A proline set in a helix marks this site on ribonuclease VapC from a Solirubrobacterales bacterium, with leucines beside it and an acidic stretch nearby. The binder was an antibody Fv, numbered sequentially along each chain. All structures and binding effects here were model predictions, and experiments might show otherwise.

Target: MTIVLDAWAVTALFGDEHAADRVERALEEEDAVVSWINLGESFYNAIRRRGRKAADAALRSLLPLVEAETPDPPLVLAAAALKAEHRLSYAGAFCVATAQRHRAPLWTGDPEIIALGDLVEVVDLR

Starting design: VH: EVQLVESGGGLVQPGGSLRLSCAASGFTLSDYGIHWVRQAPGKGLEWVASIRTNGGLTSYADSVKGRFTISADTSKNTAYLQMNSLRAEDTAVYYCARGPEQVFRRIQGSPPLYWGQGTLVTVSS VL: DIQMTQSPSSLSASVGDRVTITCRASQSVGRRLAWYQQKPGSAPSLLIYSANYLQSGVPSRFSGSRSGTDFTLTISSLQPEDFATYYCQQYGRGGPWTFGQGTKVEIK

Modelled complex:
Amino acid sequence: MTIVLDAWAVTALFGDEHAADRVERALEEEDAVVSWINLGESFYNAIRRRGRKAADAALRSLLPLVEAETPDPPLVLAAAALKAEHRLSYAGAFCVATAQRHRAPLWTGDPEIIALGDLVEVVDLR
Amino acid sequence: EVQLVESGGGLVQPGGSLRLSCAASGFTLSDYGIHWVRQAPGKGLEWVASIRTNGGLTSYADSVKGRFTISADTSKNTAYLQMNSLRAEDTAVYYCARGPEQVFRRIQGSPPLYWGQGTLVTVSS
Amino acid sequence: DIQMTQSPSSLSASVGDRVTITCRASQSVGRRLAWYQQKPGSAPSLLIYSANYLQSGVPSRFSGSRSGTDFTLTISSLQPEDFATYYCQQYGRGGPWTFGQGTKVEIK
């Protein structure tokens, strides 16, 4: 089954946080998609918390395990419309738009995205 | 420079044992997964075993389960494949290979990028 | 276990030809499919991982694609150095990993 991960989920995985085991299991059992926008967000957070070398290693280890998507212009405009209409970050709008395009559940612990369960199926990782 | 050097191959009788070594240099073994892949003469590639060196998680092909044991000694920067109860069909060139850096605790990792030169094991009367 | 059925087992082609090799998984592996090139007397060399991601240093004439459980390696314009045997490999579900039986590409 296809699932979408946001930056919250990826960051939890990179940081070996509470949700890391659930995300690792999802990587073994599901077909995970992540927008490059959300990968970039997780990457700069990893740089800030652990330095560039650790962030590079985490990304190199993750990329073979996911479908990393570069947003095309229609997806960018879909994300922009979501940002204009709802309370969420622009980066959060990309993972929501990605999940909508794939008709796939969005795995996250971000309260702003969880609140948007009418727009996309959410798996709450909190 | 990343290098993997296999050794310990040779001629052995059926039912015998051999231990293969994979000496790693240019990287710290405890940071990476190690894989053994074999190739019978004139045949294709067959995955044999994998180890995550940062937790000892191992996996084996059905054809070798119970007979082969993969291990690593991080103090010697060397991985091993202990092969017992050898059969003629175990005759092959044995490669060790390294995947990307181990970040996740339960995933065996990605396809190997760096390979050794291989060591020949011949099981024959 | 997941079987990888690779075809053709061998092919002959001329320099400049477009060559296509296919690999079918017996059950879903997602995108966790790699392609290797092996020349006689050498270890395999990784070409492609995650179905269509080109490994650093691999020429752009190599590409991969996926449709469900069907995977394709394409060489857009065959070169003399591409004479080799090619293997697909699934690396899903933490193992056991399996390879296709190989495709020998001969230049004619």
């Amino acid at each position: 089954m296809t699932i979408v991960l946001d930056a919250w989920a990826v960051t939890a995985l990179f940081g070996d946080e509470h949700a890391a085991d659930r995300v690792e299991r999802a990587l073994e059992e599901e077909d995970a998609v992540v927008s490059w926008i959300n990968l970039g967000e997780s990457f700069y957070n990893a740089i800030r918390r652990r330095g560039r070398k650790a962030a590079d290693a985490a990304l190199r280890s993750l990329l073979p395990l996911v479908e990393a998507e570069t947003p095309d212009p229609p997806l960018v405009l879909a994300a922009a419309a979501l940002k204009a209409e709802h309370r969420l970050s622009y980066a959060g709008a990309f993972c929501v738009a990605t999940a909508q395009r794939h008709r796939a559940p969005l795995w996250t612990g971000d309260p702003e995205i969880i609140a948007l369960g009418d727009l996309v199926e959410v798996v709450d990782l909190r | 420079e990343v290098q993997l050097v296999e050794s310990g191959g040779g001629l052995v009788q059926p039912g015998g044992s051999l231990r293969l070594s994979c000496a790693a240099s240019g990287f710290t073994l405890s940071d990476y997964g190690i894989h053994w892949v074999r190739q019978a003469p004139g045949k294709g590639l067959e995955w044999v075993a994998s180890i995550r060196t940062n937790g000892g998680l191992t996996s084996y092909a059905d054809s070798v389960k119970g007979r082969f044991t993969i291990s690593a000694d991080t103090s010697k920067n060397t991985a091993y494949l202990q092969m017992n109860s050898l059969r003629a069909e175990d005759t092959a060139v044995y490669y060790c290979a390294r995947g990307p850096e181990q970040v996740f605790r339960r995933i065996q990792g990605s396809p190997p990028l760096y390979w050794g030169q291989g060591t020949l094991v011949t099981v024959s009367s | 276990d997941i079987q990888m059925t690779q075809s053709p087992s061998s092919l002959s082609a001329s320099v400049g030809d477009r060559v296509t090799i296919t690999c079918r998984a017996s059950q879903s592996v997602g995108r966790r499919l790699a392609w290797y090139q092996q020349k006689p007397g050498s270890a395999p060399s990784l070409l492609i991982y995650s179905a269509n991601y080109l490994q650093s240093g691999v020429p752009s004439r190599f590409s991969g694609s996926r449709s469900g459980t069907d995977f394709t390696l394409t060489i857009s314009s065959l070169q003399p150095e591409d004479f080799a045997t090619y293997y697909c490999q699934q690396y899903g579900r933490g193992g056991p990993w399996t390879f296709g039986q190989g495709t020998k590409v001969e230049i004619k």

At the start, heavy CDR-H3 lay across the target's helices, while light Tyr49 and Ser50 rested against that proline, target Pro64.

## Variant 1: light G30E, R32V

With G30E and R32V in light CDR-L1, the variant was far inferior by the score. Light Arg32 had hydrogen-bonded to the backbone of target Leu27, which a valine side chain cannot do, and Gly30 had grazed target Asp31, which might repel glutamate. No reliable pose emerged to check either idea.

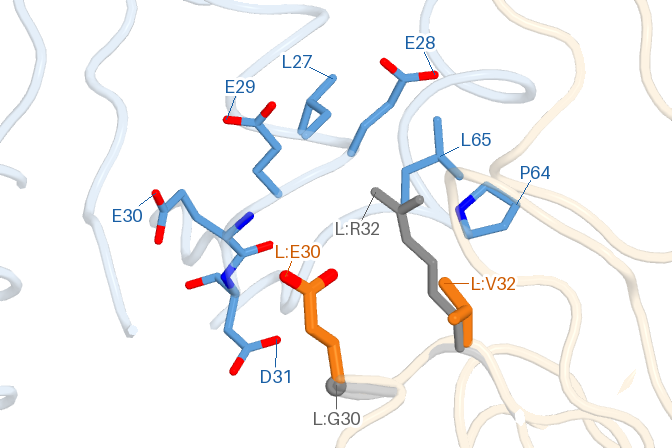
Light G30E and R32V overlaid on the earlier pose near target Leu27 and Asp31, with old side chains gray, new ones orange and target residues blue. Here and below, any dashes link polar atoms that lie close in one sampled model; a bond that most other predictions lack is treated as absent in the text.

## Variant 2: heavy F104I, I107V; light S28G, R93Y

Combining heavy F104I and I107V with light S28G and R93Y gave a much weaker expected binder, whose placement was uncertain. Heavy Phe104 had covered target Leu13, Phe14, Leu62 and Leu65, with heavy Ile107 against Leu27. Smaller side chains may have underfilled this hydrophobic patch, though no change was isolated.

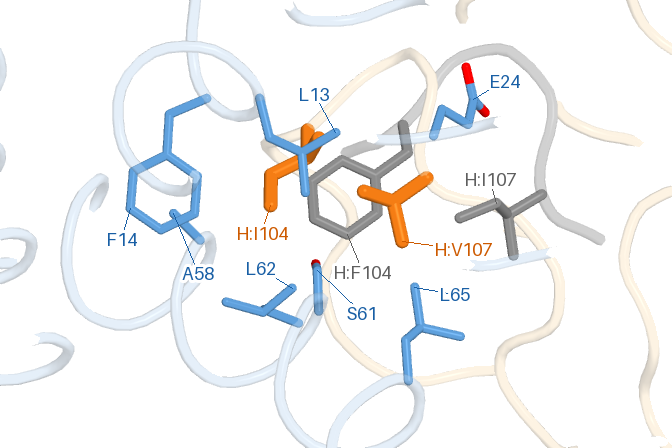
Heavy F104I and I107V near target Leu13, Phe14 and Leu65.

## Variant 3: heavy V103P

Heavy V103P, in CDR-H3, proved far inferior by the score. The valine had sat against target Ala57, Ala58 and Ser61. Proline restricts the backbone and may not have suited this version of the loop, but no dependable pose was obtained.

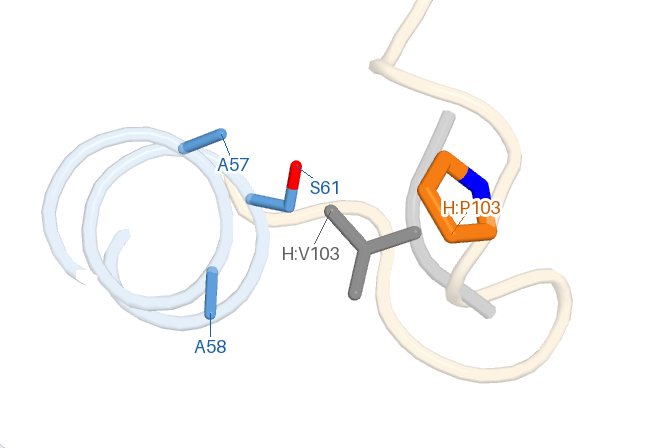
Heavy V103P overlaid on the earlier pose beside target Ala57, Ala58 and Ser61.

## Variant 4: heavy Q102T

Heavy Q102T was expected to be a stronger binder and became the running best. The glutamine had made no lasting contact, and threonine only brushed target Ser61. Elsewhere, heavy Arg52 gained a salt bridge to target Glu28, and heavy Val103 a backbone hydrogen bond to Ser61. The branched threonine perhaps reseated CDR-H3.

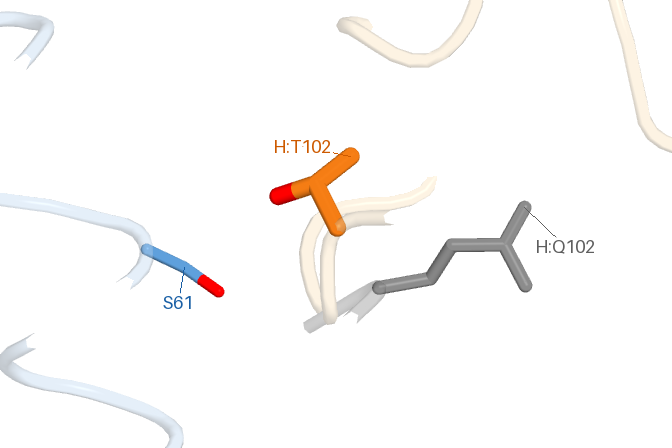
Heavy Q102T beside target Ser61.

## Variant 5: heavy R105H, R106Y

Heavy R105H with R106Y fell far below the running best by the score, without a trustworthy pose. These CDR-H3 arginines had formed salt bridges to target Asp16 and Asp21, respectively. Removing positive charge beside acidic residues was a plausible cause.

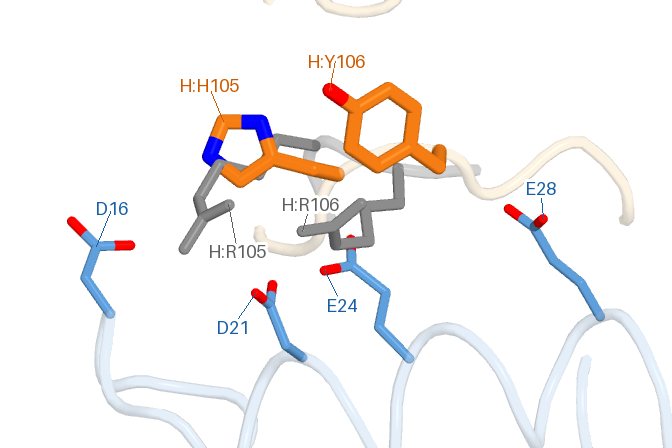
Heavy R105H and R106Y near target Asp16, Asp21 and Glu24.

## Variant 6: heavy F104D, R105K

A much weaker binder was expected from heavy F104D and R105K, and its pose was unresolved. Lysine kept the charge that had paired with target Asp16. Aspartate, however, replaced a ring lying among target leucines and beside Glu24, probably a poor setting for negative charge.

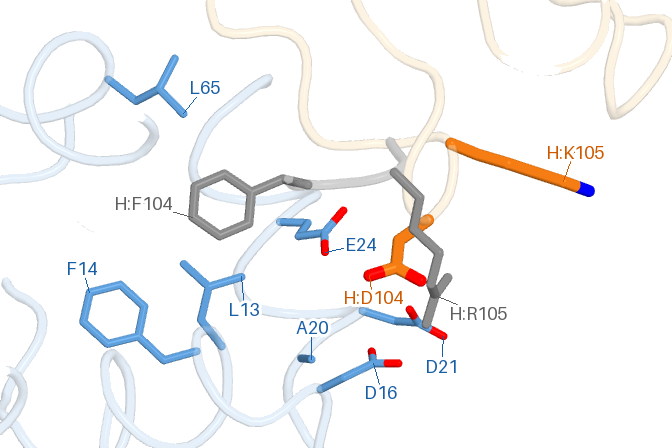
Heavy F104D and R105K overlaid on the earlier pose near target Leu13, Asp16 and Glu24.

## Variant 7: light R31L

Light R31L, in CDR-L1, was inferior by the score. Leucine lay against target Glu67 but could not keep arginine's salt bridge to it, which may explain the drop. Heavy Arg52 also lost its bridge to target Glu28.

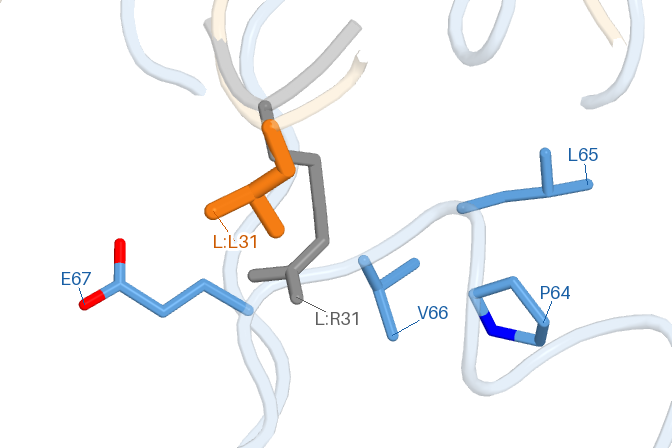
Light R31L near target Val66 and Glu67.

## Variant 8: heavy P112M

Heavy P112M, late in CDR-H3, made for a weaker expected binder. Neither residue held onto the target, so proline may have been shaping the loop. The pose shifted, gaining a salt bridge from heavy Glu101 to target Arg60 but losing that from heavy Arg52 to Glu28.

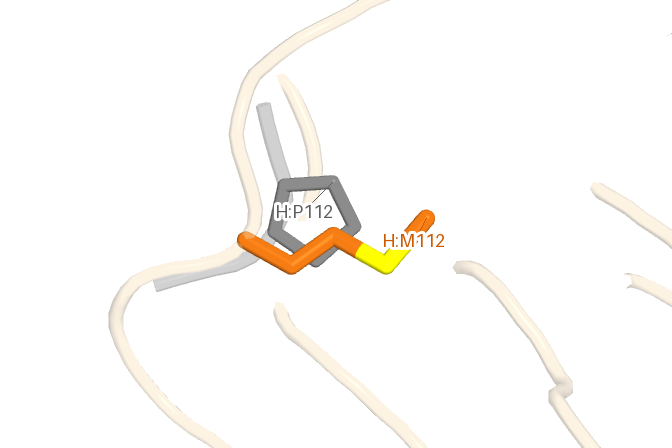
Heavy P112M, with the old binder overlaid on the new pose and no target residue close enough to draw.

## Variant 9: heavy T102Q; light R31K

Reverting with heavy T102Q while adding light R31K was inferior by the score. Lysine hydrogen-bonded to the backbone of target Pro64 instead of bridging to Glu67. The binder moved, and the bonds from heavy Arg52 and Val103 that had arrived with threonine disappeared. Either change could have been responsible.

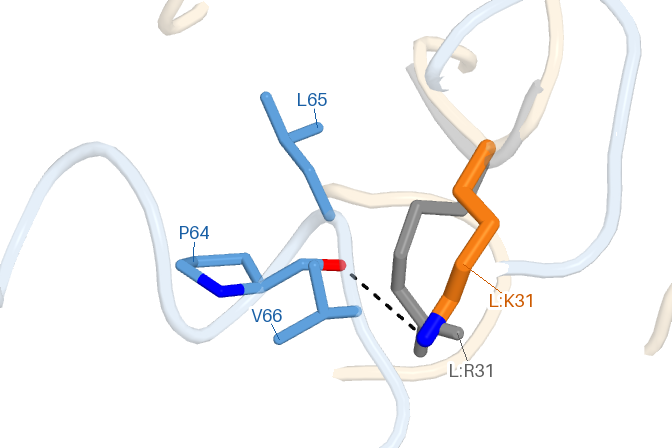
Light R31K near target Pro64 and Leu65, with the old binder overlaid on the new pose.

## Variant 10: heavy P100R, P111A

Heavy P100R and P111A together were superior by the score and were carried forward. Neither CDR-H3 position engaged the target steadily, before or after. Light Arg31 now lay against target Glu67, and heavy Val103 lost its hydrogen bond to Ser61. These contacts did not explain the gain; removing prolines may have relaxed the loop.

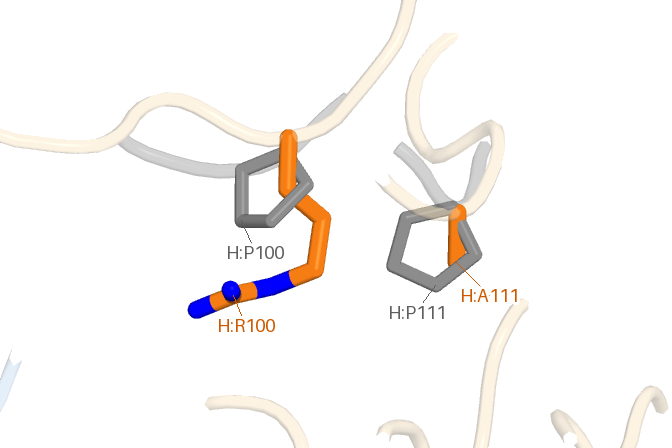
Heavy P100R and P111A, with no target residue close enough to draw.

## Variant 11: light R31L

On this background, light R31L was about level by the score and was not kept. Arginine now merely leaned on target Glu67, so there was apparently no salt bridge to forfeit. Leucine preserved that contact and also reached target Val66.

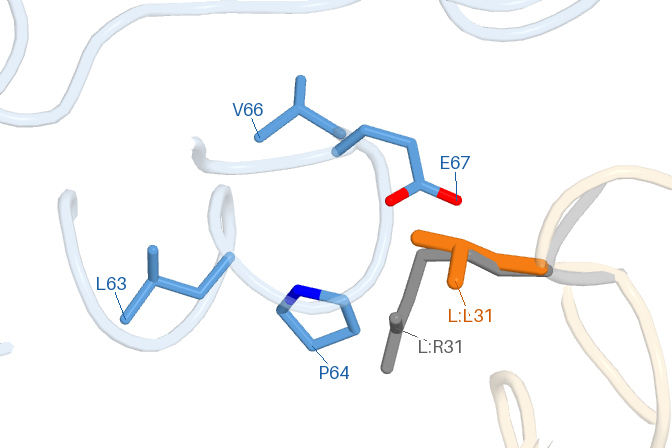
Light R31L beside target Pro64, Val66 and Glu67.

## Variant 12: heavy V103P

Heavy V103P, tried again, was expected to be a weaker binder. Valine had skimmed target Ala58 and Ser61, whereas proline settled against Ser61. Heavy Arg105 gained bonds to target Asp21 and Glu24, but heavy Phe104 left Phe14, a loss that perhaps outweighed them here.

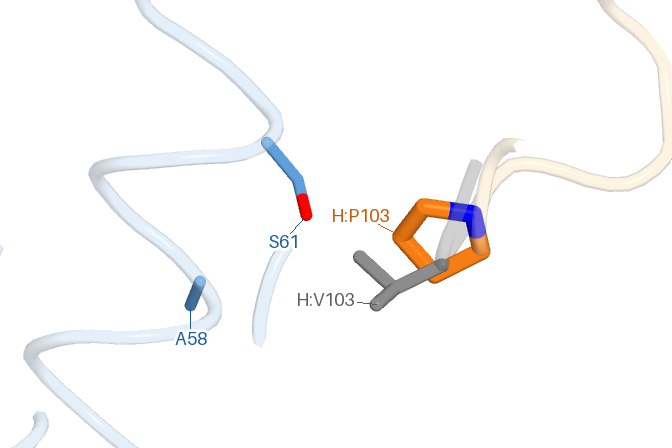
Heavy V103P beside target Ala58 and Ser61.

## Variant 13: heavy V103P, Q108L; light V29I, R31L

Heavy V103P and Q108L, joined by light V29I and R31L, were superior by the score, and all were kept. Heavy Pro103 met target Ser61, and heavy Leu108 retained the backbone hydrogen bond to Glu28. Light Ile29 newly grazed target Asp31, while light Leu31 covered Val66 and Glu67.

Heavy Arg105 again bonded to target Asp21 and Glu24, though heavy Phe104 lost Phe14 and Leu62. Since neither V103P nor R31L had helped alone, the gain presumably came from the other changes or from the combination.

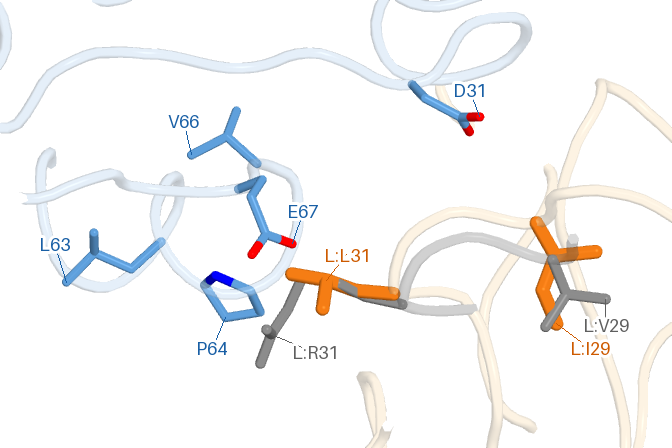
Light V29I and R31L near target Asp31, Val66 and Glu67.

## Variant 14: heavy F104I, R105K, L108F; light R93N

Heavy F104I, R105K and L108F with light R93N yielded a far weaker expected binder that could not be placed reliably. The changes removed the ring against target Leu13 and Leu65, altered the partner of Asp21, and took away the charge by which light CDR-L3 held Asp31. Any of these could have mattered.

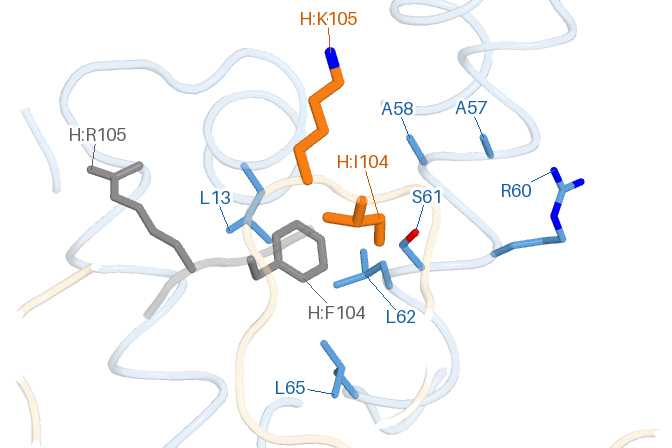
Heavy F104I and R105K overlaid on the earlier pose near target Leu13, Ser61 and Leu65.

## Variant 15: heavy R106F, L108Y; light S50N, R93K

By the score, heavy R106F and L108Y plus light S50N and R93K were greatly inferior, leaving no credible pose. Heavy Arg106 had lain along target Asp21 and Glu24, where phenylalanine seemed ill suited despite removing a like charge near Arg25. Light Ser50 had hydrogen-bonded to the backbone of target Pro64, and asparagine may have crowded it.

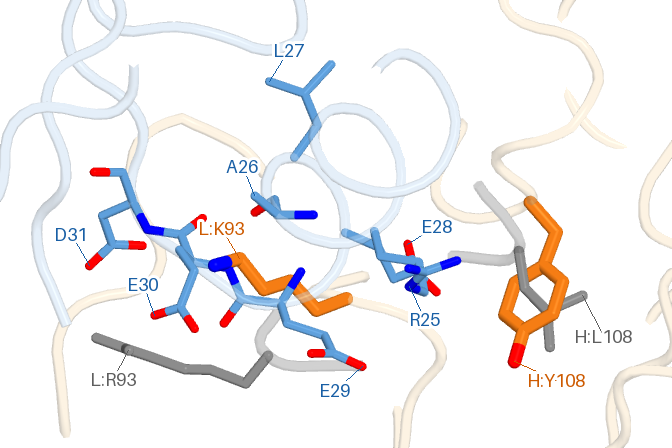
Heavy L108Y and light R93K overlaid on the earlier pose near target Glu28 and Asp31.

## Variant 16: light Y91T

Light Y91T, in CDR-L3, was expected to be a much weaker binder. Neither side chain had a persistent target contact. Light Arg32 gained a salt bridge to target Asp31, but light Ser28 lost its hydrogen bond there, and heavy Gly109 lost its own to Glu28. The tyrosine may have braced neighbouring loops.

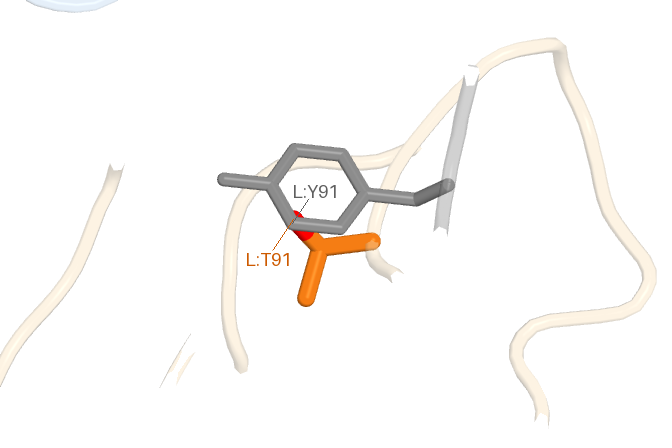
Light Y91T, with no target residue close enough to draw.

## What the predictions favored

Variant 13 was the overall best, far superior to the start by the score and with a confidently predicted interface. It carried heavy P100R, Q102T, V103P, Q108L and P111A, and light V29I and R31L.

Final design: VH: EVQLVESGGGLVQPGGSLRLSCAASGFTLSDYGIHWVRQAPGKGLEWVASIRTNGGLTSYADSVKGRFTISADTSKNTAYLQMNSLRAEDTAVYYCARGRETPFRRILGSAPLYWGQGTLVTVSS VL: DIQMTQSPSSLSASVGDRVTITCRASQSIGLRLAWYQQKPGSAPSLLIYSANYLQSGVPSRFSGSRSGTDFTLTISSLQPEDFATYYCQQYGRGGPWTFGQGTKVEIK

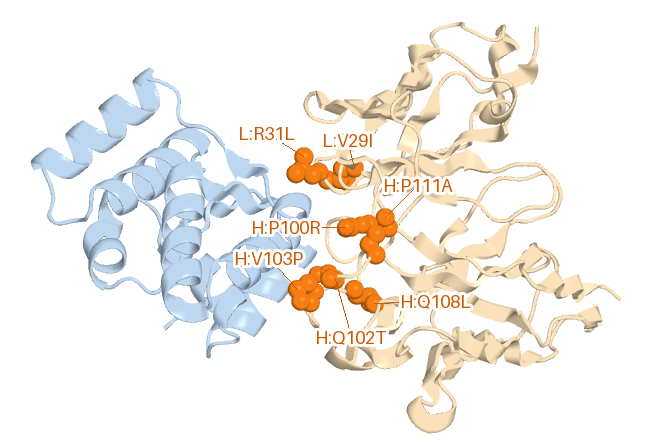
The final complex, with the target pale blue, the binder pale orange and side chains differing from the start as orange spheres.

The predictions favored a large hydrophobic ring at heavy 104 against target Leu13 and Leu65, with heavy Ile107 on Leu27. The acidic surface suited arginines: heavy 105 and 106 at target Asp21 and Glu24, light 93 at Asp31 and light 66 at Glu67. Target Glu28 was held by the backbone of heavy Leu108 and Gly109. Light Tyr49, Ser50 and Tyr53 surrounded target Pro64, while light Arg32 hydrogen-bonded to the backbone of Leu27 and Leu65.

Threonine was preferred to glutamine at heavy 102, whereas proline at heavy 103 and leucine at light 31 were favored only in combination. The predictions argued against shrinking or charging heavy Phe104 and against replacing heavy Arg105 and Arg106 or light Arg32 and Arg93, although these were only tested alongside other changes. They also favored keeping heavy Pro112 and light Tyr91, whose replacement was costly even though neither steadily touched the target.